The target is a polymerase beta nucleotidyltransferase domain-containing protein from Gammaproteobacteria.

Target sequence: MNDPIINGLISLAQKDNDIAALWLYGSRAKGNFSAESDYDLAVLFNNRIADKLDSRLRPELLAIDWRSSFQNRKLELSILDVNQVMIPLAFNAINGKLLYSNDKGLRMCAEAIICSKAELDFKHNNL

Starting nanobody, numbered sequentially along the chain: DVQLVESGGGLVHPGGSLRLSCAASGRTSSIYSTGWFRQAPGKDREFVAAISWSGDDTYYADSVQGRFTISRDNDKNSVYLQMNSLKPEDTAVYYCAARDRRRSFSSGRIFAYWGRGTQVTVSS

Backbone model:
Amino acid sequence: MNDPIINGLISLAQKDNDIAALWLYGSRAKGNFSAESDYDLAVLFNNRIADKLDSRLRPELLAIDWRSSFQNRKLELSILDVNQVMIPLAFNAINGKLLYSNDKGLRMCAEAIICSKAELDFKHNNL
Amino acid sequence: DVQLVESGGGLVHPGGSLRLSCAASGRTSSIYSTGWFRQAPGKDREFVAAISWSGDDTYYADSVQGRFTISRDNDKNSVYLQMNSLKPEDTAVYYCAARDRRRSFSSGRIFAYWGRGTQVTVSS
């Protein structure tokens, strides 16, 4: 990816001590996109927030602060937490493009869990 | 350190408007995104709205989308919540809260600074 926005997002993730991994998914990850297409991002956090409300807000607050870090105020981006969304969405996200990872073990463990749960859901729905 | 003080609460009839203010003092350079929360008696704390550190982006709870507007005045170190079309279910104590720039995890919370709250009552 030779996208200045993607490079900026990687830099922001590198500066955040709480982020273990960053993925791009959706149309931009699939290569079927325009200049106006959204940036659909997924993050794996390396620490747990016990308060449920704070935990749910965490990716949303990250998104508004990340959008504010770019000169283009028309930038459309969204961020999900792979450990908090429904399994089909988490599975789709981790099968996008890995942009950044600073803890391979934690990331691979999270991916294995998501894949295992997605396989279980698929089998259940097909019975 | 950082202190947040809310003001602008009060009693208003349904359909009315109020504007809440959150003034920050102290080490205001440590403040990142800032938001409003509310809590009615006997209910859990509820997210209302948040605004980015620059003021350029916002996020709203579904229950207030289109009625409430959060804004920021960096010259005054203040964040505002314009509340229009108020309903009885908006009655609560409203709290201002802000993240620390470093995203500290030590307390198990993402909002490091909290105000004392201001009462909003929507009643006939």

Every structure and effect on binding here was a computational prediction, and none was measured.

Round 1 combined the nanobody substitutions Y32->K and S33->T in CDR1 with F105->S in CDR3. Y32 had rested against the target's D65, S33 had hydrogen-bonded to it, and F105 had lain against target N47 and I49. The variant appeared, by prediction, to bind less strongly than the starting design. It could not be placed reliably on the target, and no single substitution could be blamed.

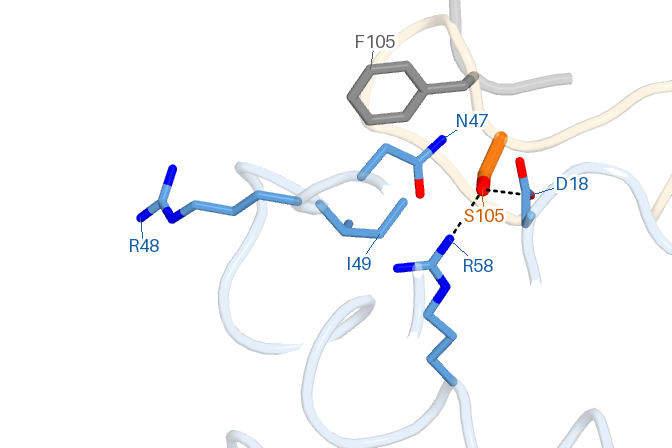
F105->S near target N47 and I49, with the old side chain gray, the new one orange and target residues blue. These views use one predicted model apiece and draw its polar contacts as dashes; a bond that most other predictions lack is treated as absent in the text.

Round 2 tried Y32->G with A50->S and S52->F in CDR2. Y32 had touched target D65, A50 had grazed target L61 and I64, and S52 had sat against I64 and D65 while hydrogen-bonding to target S68. Against the starting design, predicted binding was far inferior. The binding mode was uncertain, though a bulky ring replacing a small hydrogen-bonding serine was one plausible cause.

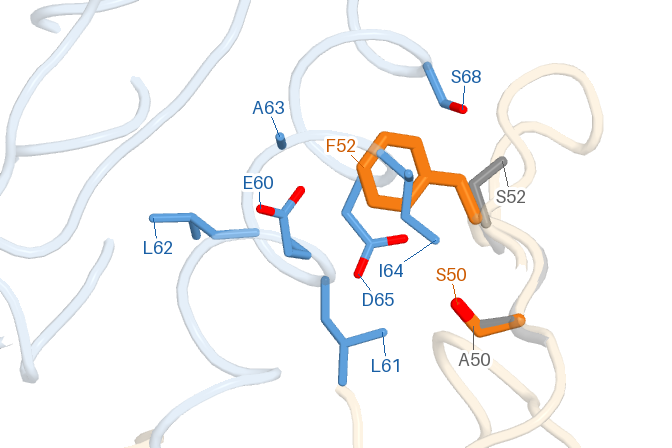
S52->F and A50->S, overlaid on the earlier pose, near target L61, I64, D65 and S68.

Round 3 made S54->G, T58->L and F105->L. The nanobody's S54 had hydrogen-bonded to target S68, T58 had brushed target I64, and F105 had met target N47 and I49. This variant was expected to associate far less readily than the starting design. With no dependable pose, the loss of a hydroxyl and a ring offered only a tentative explanation.

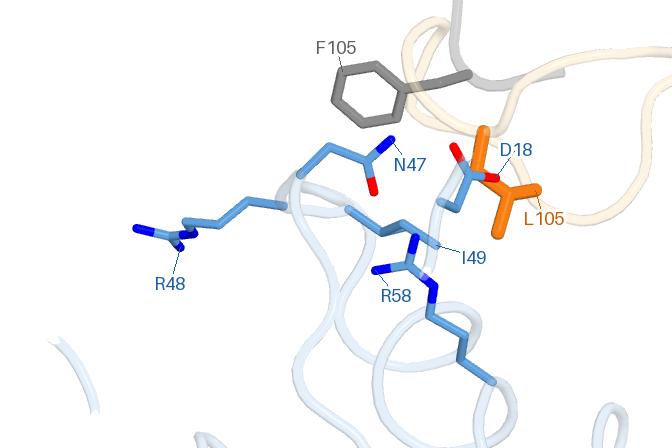
F105->L beside target N47, I49 and R58.

Round 4 brought Y32->F, D57->E and T58->I. Y32 had contacted target D65, and in CDR2, D57 had formed a salt bridge with target R67 and, like T58, reached target I64. The set was predicted to reduce affinity. The pose was again unresolved, so contacts could not explain why such conservative changes fared poorly.

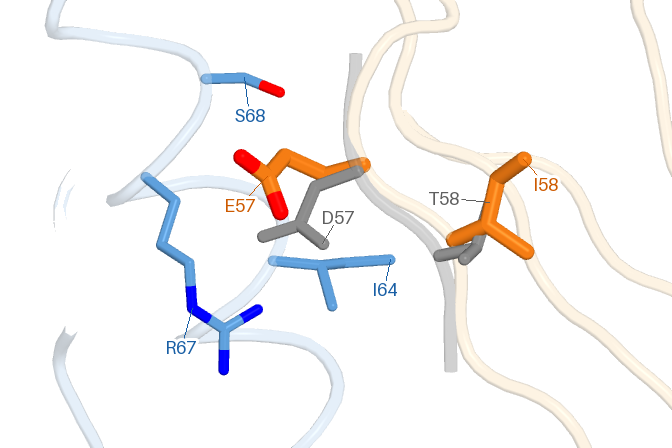
D57->E and T58->I near target I64 and R67.

Round 5 paired I110->T and F111->L in CDR3. I110 had nestled among target I49, D54, R58 and L61, with a backbone hydrogen bond to D54, while F111 had leaned on L61. The computed consequence was greatly weakened binding. No trustworthy pose emerged, but shrinking both hydrophobic side chains probably left this patch poorly covered.

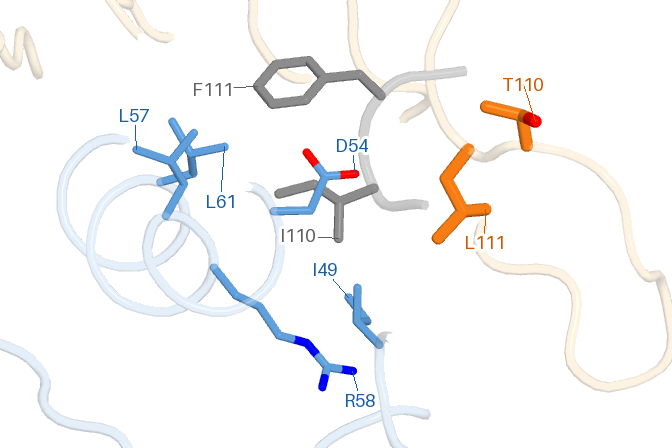
I110->T and F111->L, overlaid on the earlier pose, near target I49, D54, R58 and L61.

Round 6 tested F111->P alone, replacing the ring that lay on target L61. The modelled variant seemed to bind far less strongly than the starting design. Its placement was uncertain. Proline both removes the aromatic surface and constrains the backbone, and either could have mattered.

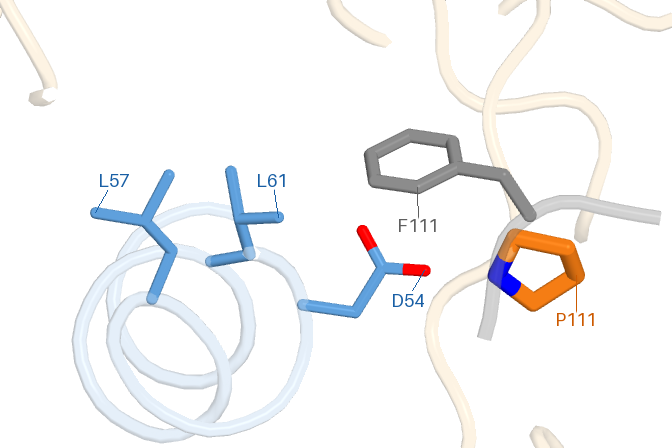
F111->P near target L57 and L61.

Round 7 tested I110->L, at the residue that touched target I49, D54, R58 and L61. Its predicted binding was superior, and it became the best design so far. Leucine kept the backbone hydrogen bond to D54 and traded contact with L61 for target L57. Branching farther from the backbone probably suited this helical surface better. The gain came even though the nanobody's D56 lost its salt bridge with target R73.

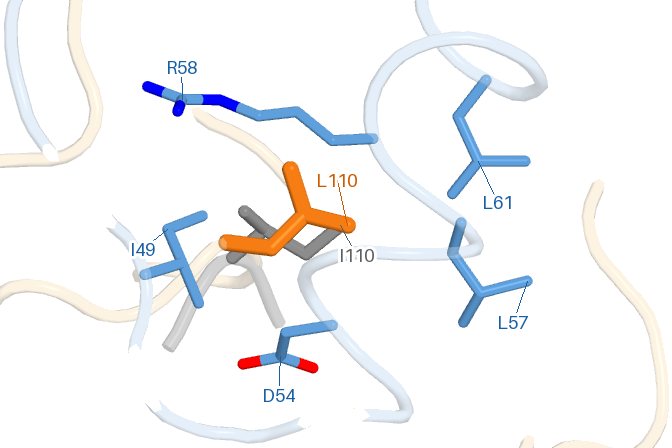
I110->L among target I49, D54, L57, R58 and L61.

Round 8, built on that leucine variant, made S104->Q in CDR3, where the serine had hydrogen-bonded to target D18. It was expected to associate about as readily as the best design so far and was not kept. Glutamine made no lasting target contact, suggesting that this hydrogen bond contributed little.

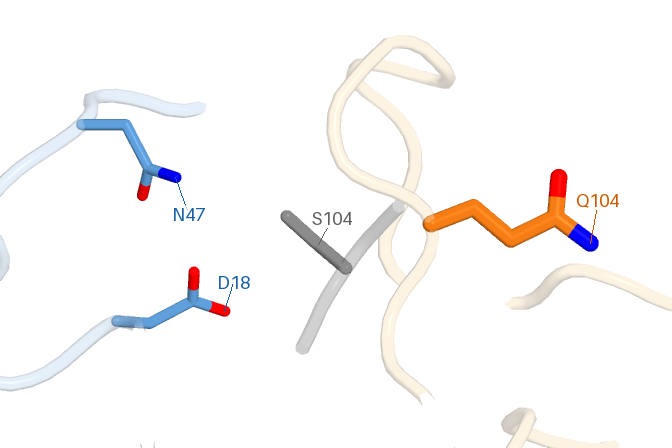
S104->Q near target D18 and N47.

Round 9 combined D57->S and T58->S. In the best design so far, D57 had lain against target I64 with no salt bridge to R67, and T58 had only skimmed I64. The pair was predicted to enhance affinity and was carried forward. S57 touched both I64 and R67, while S58 stayed peripheral. Elsewhere, the nanobody's W53 lost its hydrogen bonding to target D65, and R99 left target L61. Smaller side chains may have let CDR2 settle against the helix, though neither substitution was tested alone.

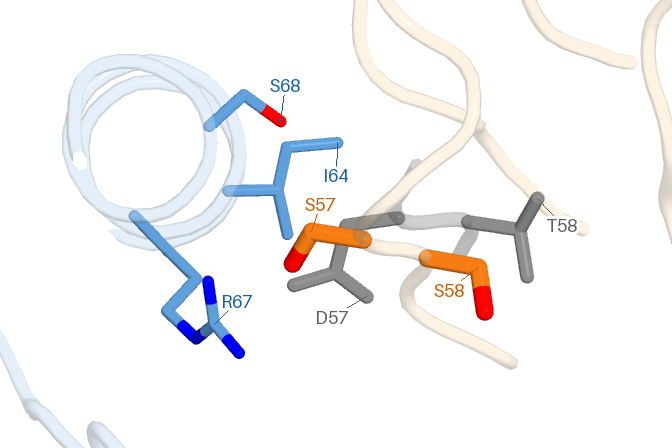
D57->S and T58->S beside target I64 and R67.

Round 10 tried W53->A and F105->Y. The nanobody's W53 had rested on target S68, and F105 on target I49 and R58. The computed result was preserved binding, and the best design so far stayed in place. Y105 kept those contacts and added a backbone hydrogen bond with target D18, but A53 only grazed target D65, and both S52 and S54 lost their hydrogen bonds to S68. Gains and losses may have cancelled.

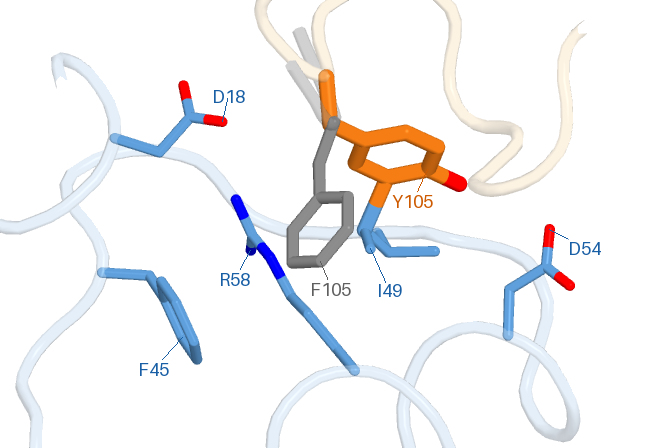
F105->Y near target D18, I49 and R58.

Round 11 isolated S52->F, where the serine had touched target I64 and hydrogen-bonded to S68. In the prediction, it seemed to bind far less strongly than the best design so far. The ring lay against I64 and D65, and the nanobody's Y32 and Y59 gained hydrogen bonds, but those from positions 33, 52 and 54 disappeared. The ring probably crowded CDR2 out of position, which would also fit round 2.

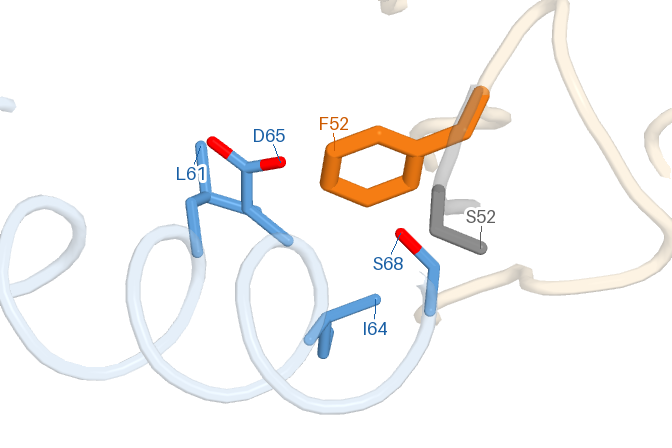
S52->F beside target I64, D65 and S68.

Round 12 paired A50->F with F105->H. A50 had just reached target L61 and I64, and F105 had covered target I49 and R58. Compared with the best design so far, modelled binding was far inferior. F50 pressed on L61 and I64, while S52 lost target I64 and S57 lost target R67. H105 exchanged its packing for a hydrogen bond to target D18. Crowding at 50, lost packing at 105, or both could have been responsible.

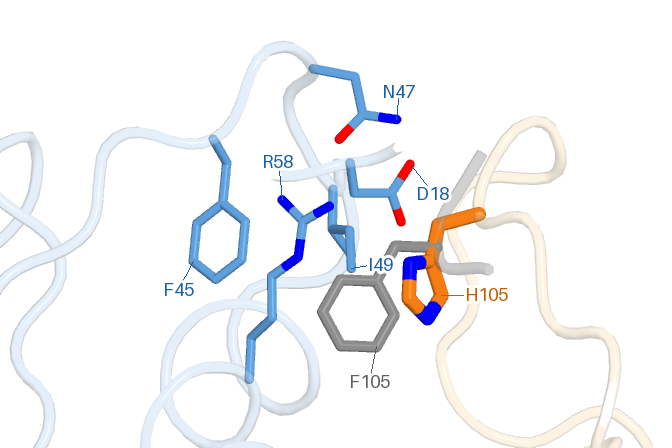
F105->H near target D18, I49 and R58.

Round 13 combined Y32->F, F105->Y and S107->G. Y32 had touched target D65, F105 had contacted target I49 and R58, and S107 in CDR3 had no regular partner. The variant was expected to associate more readily, and all three substitutions were kept. F32 still met D65, G107 stayed clear of the target, and Y105 now lay against target N47 and hydrogen-bonded to it. That bond may have helped, as may glycine's flexibility, but round 10 had shown that tyrosine did not guarantee a gain.

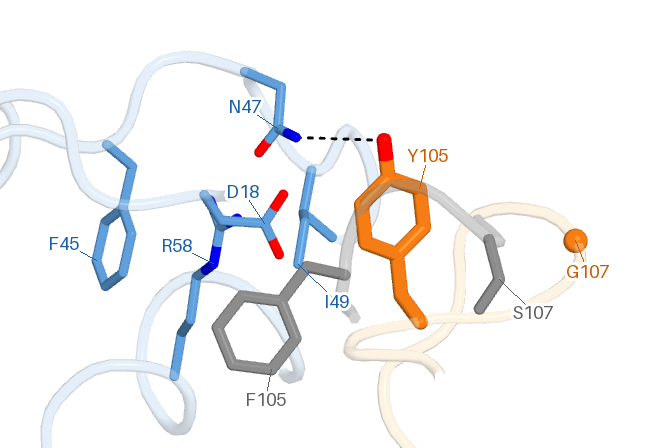
F105->Y and S107->G, with target N47, I49 and R58.

Round 14 made Y105->S and L110->I. Y105 had engaged target N47, and L110 had touched target I49, D54, L57 and R58. Together they were predicted to reduce affinity relative to the best design so far. S105 made only glancing contacts, and I110 no longer reached L57. The latter agreed with round 7, though the cost of each substitution could not be separated.

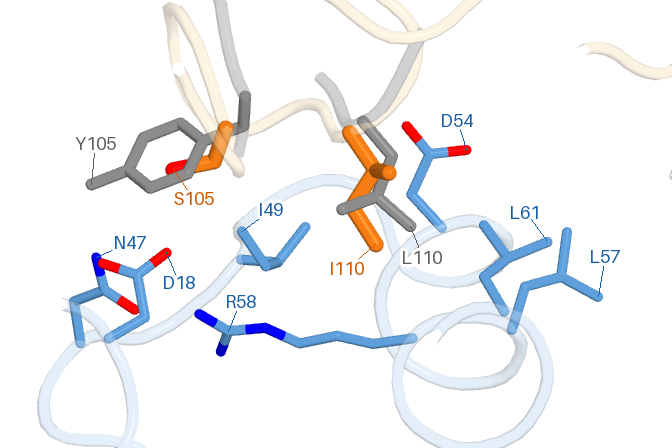
L110->I and Y105->S near target N47, I49, D54 and L57.

Round 15 tested F111->L alone, at the ring resting on target L61. The computed consequence was sharply weakened binding. Leucine scarcely reached L61, and Y105 lost its hydrogen bond to target N47. W53 regained hydrogen bonding to target D65, without making up the difference. Alongside rounds 5 and 6, this suggested that hydrophobicity alone was insufficient and phenylalanine's size and shape mattered.

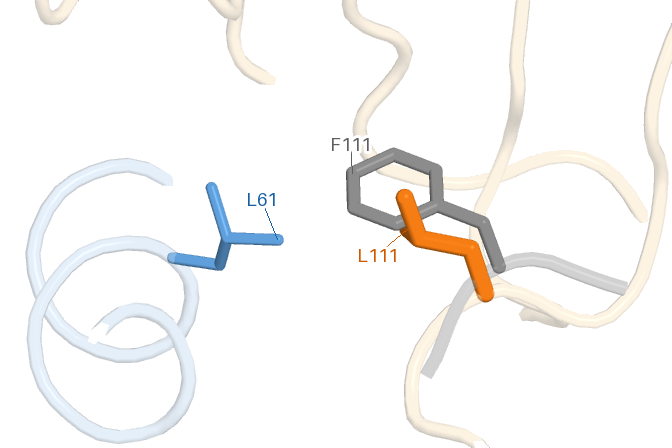
F111->L beside target L61.

Round 16 made S54->N, where the nanobody's serine had hydrogen-bonded to target S68. The modelled variant seemed to bind about as strongly as the best design so far and was not kept. Asparagine bonded to both the side chain and backbone of S68, so either small polar residue apparently sufficed.

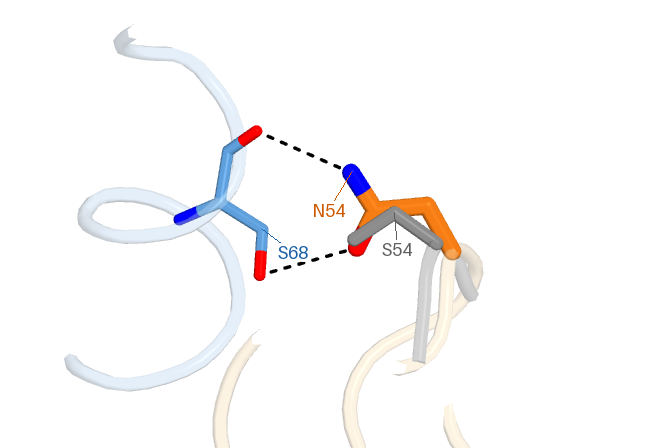
S54->N beside target S68.

The overall best came from round 13 and carried Y32->F, D57->S, T58->S, F105->Y, S107->G and I110->L. It had a confidently modelled interface and was predicted to bind far better than the starting design.

Final sequence: DVQLVESGGGLVHPGGSLRLSCAASGRTSSIFSTGWFRQAPGKDREFVAAISWSGDSSYYADSVQGRFTISRDNDKNSVYLQMNSLKPEDTAVYYCAARDRRRSYSGGRLFAYWGRGTQVTVSS

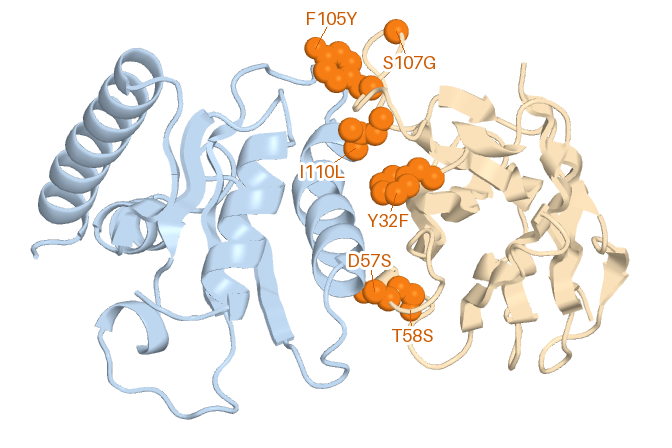
The final complex, with the target pale blue, the nanobody pale orange and side chains that differ from the start as orange spheres.

The predictions favored hydrophobic cover for the target's helical face, most clearly leucine at nanobody position 110 against target I49, D54, L57 and R58, and phenylalanine at 111 against target L61. Framework F37 and F47 also met target L57, while R109 paired with target D51 and D54 and D56 with target R73, though none of these was varied.

Along target I64, R67 and S68, the predictions favored small polar CDR2 residues: serine at 52, serine or asparagine at 54, and serines at 57 and 58 as a pair. Phenylalanine or tyrosine at 32 and 105 appeared in all the leading designs, although those positions were only changed alongside others. The clearest things to avoid were a bulky ring at 52 and leucine or proline at 111, with weaker evidence against a ring at 50. Extra hydrogen bonds alone did not reliably improve predicted binding.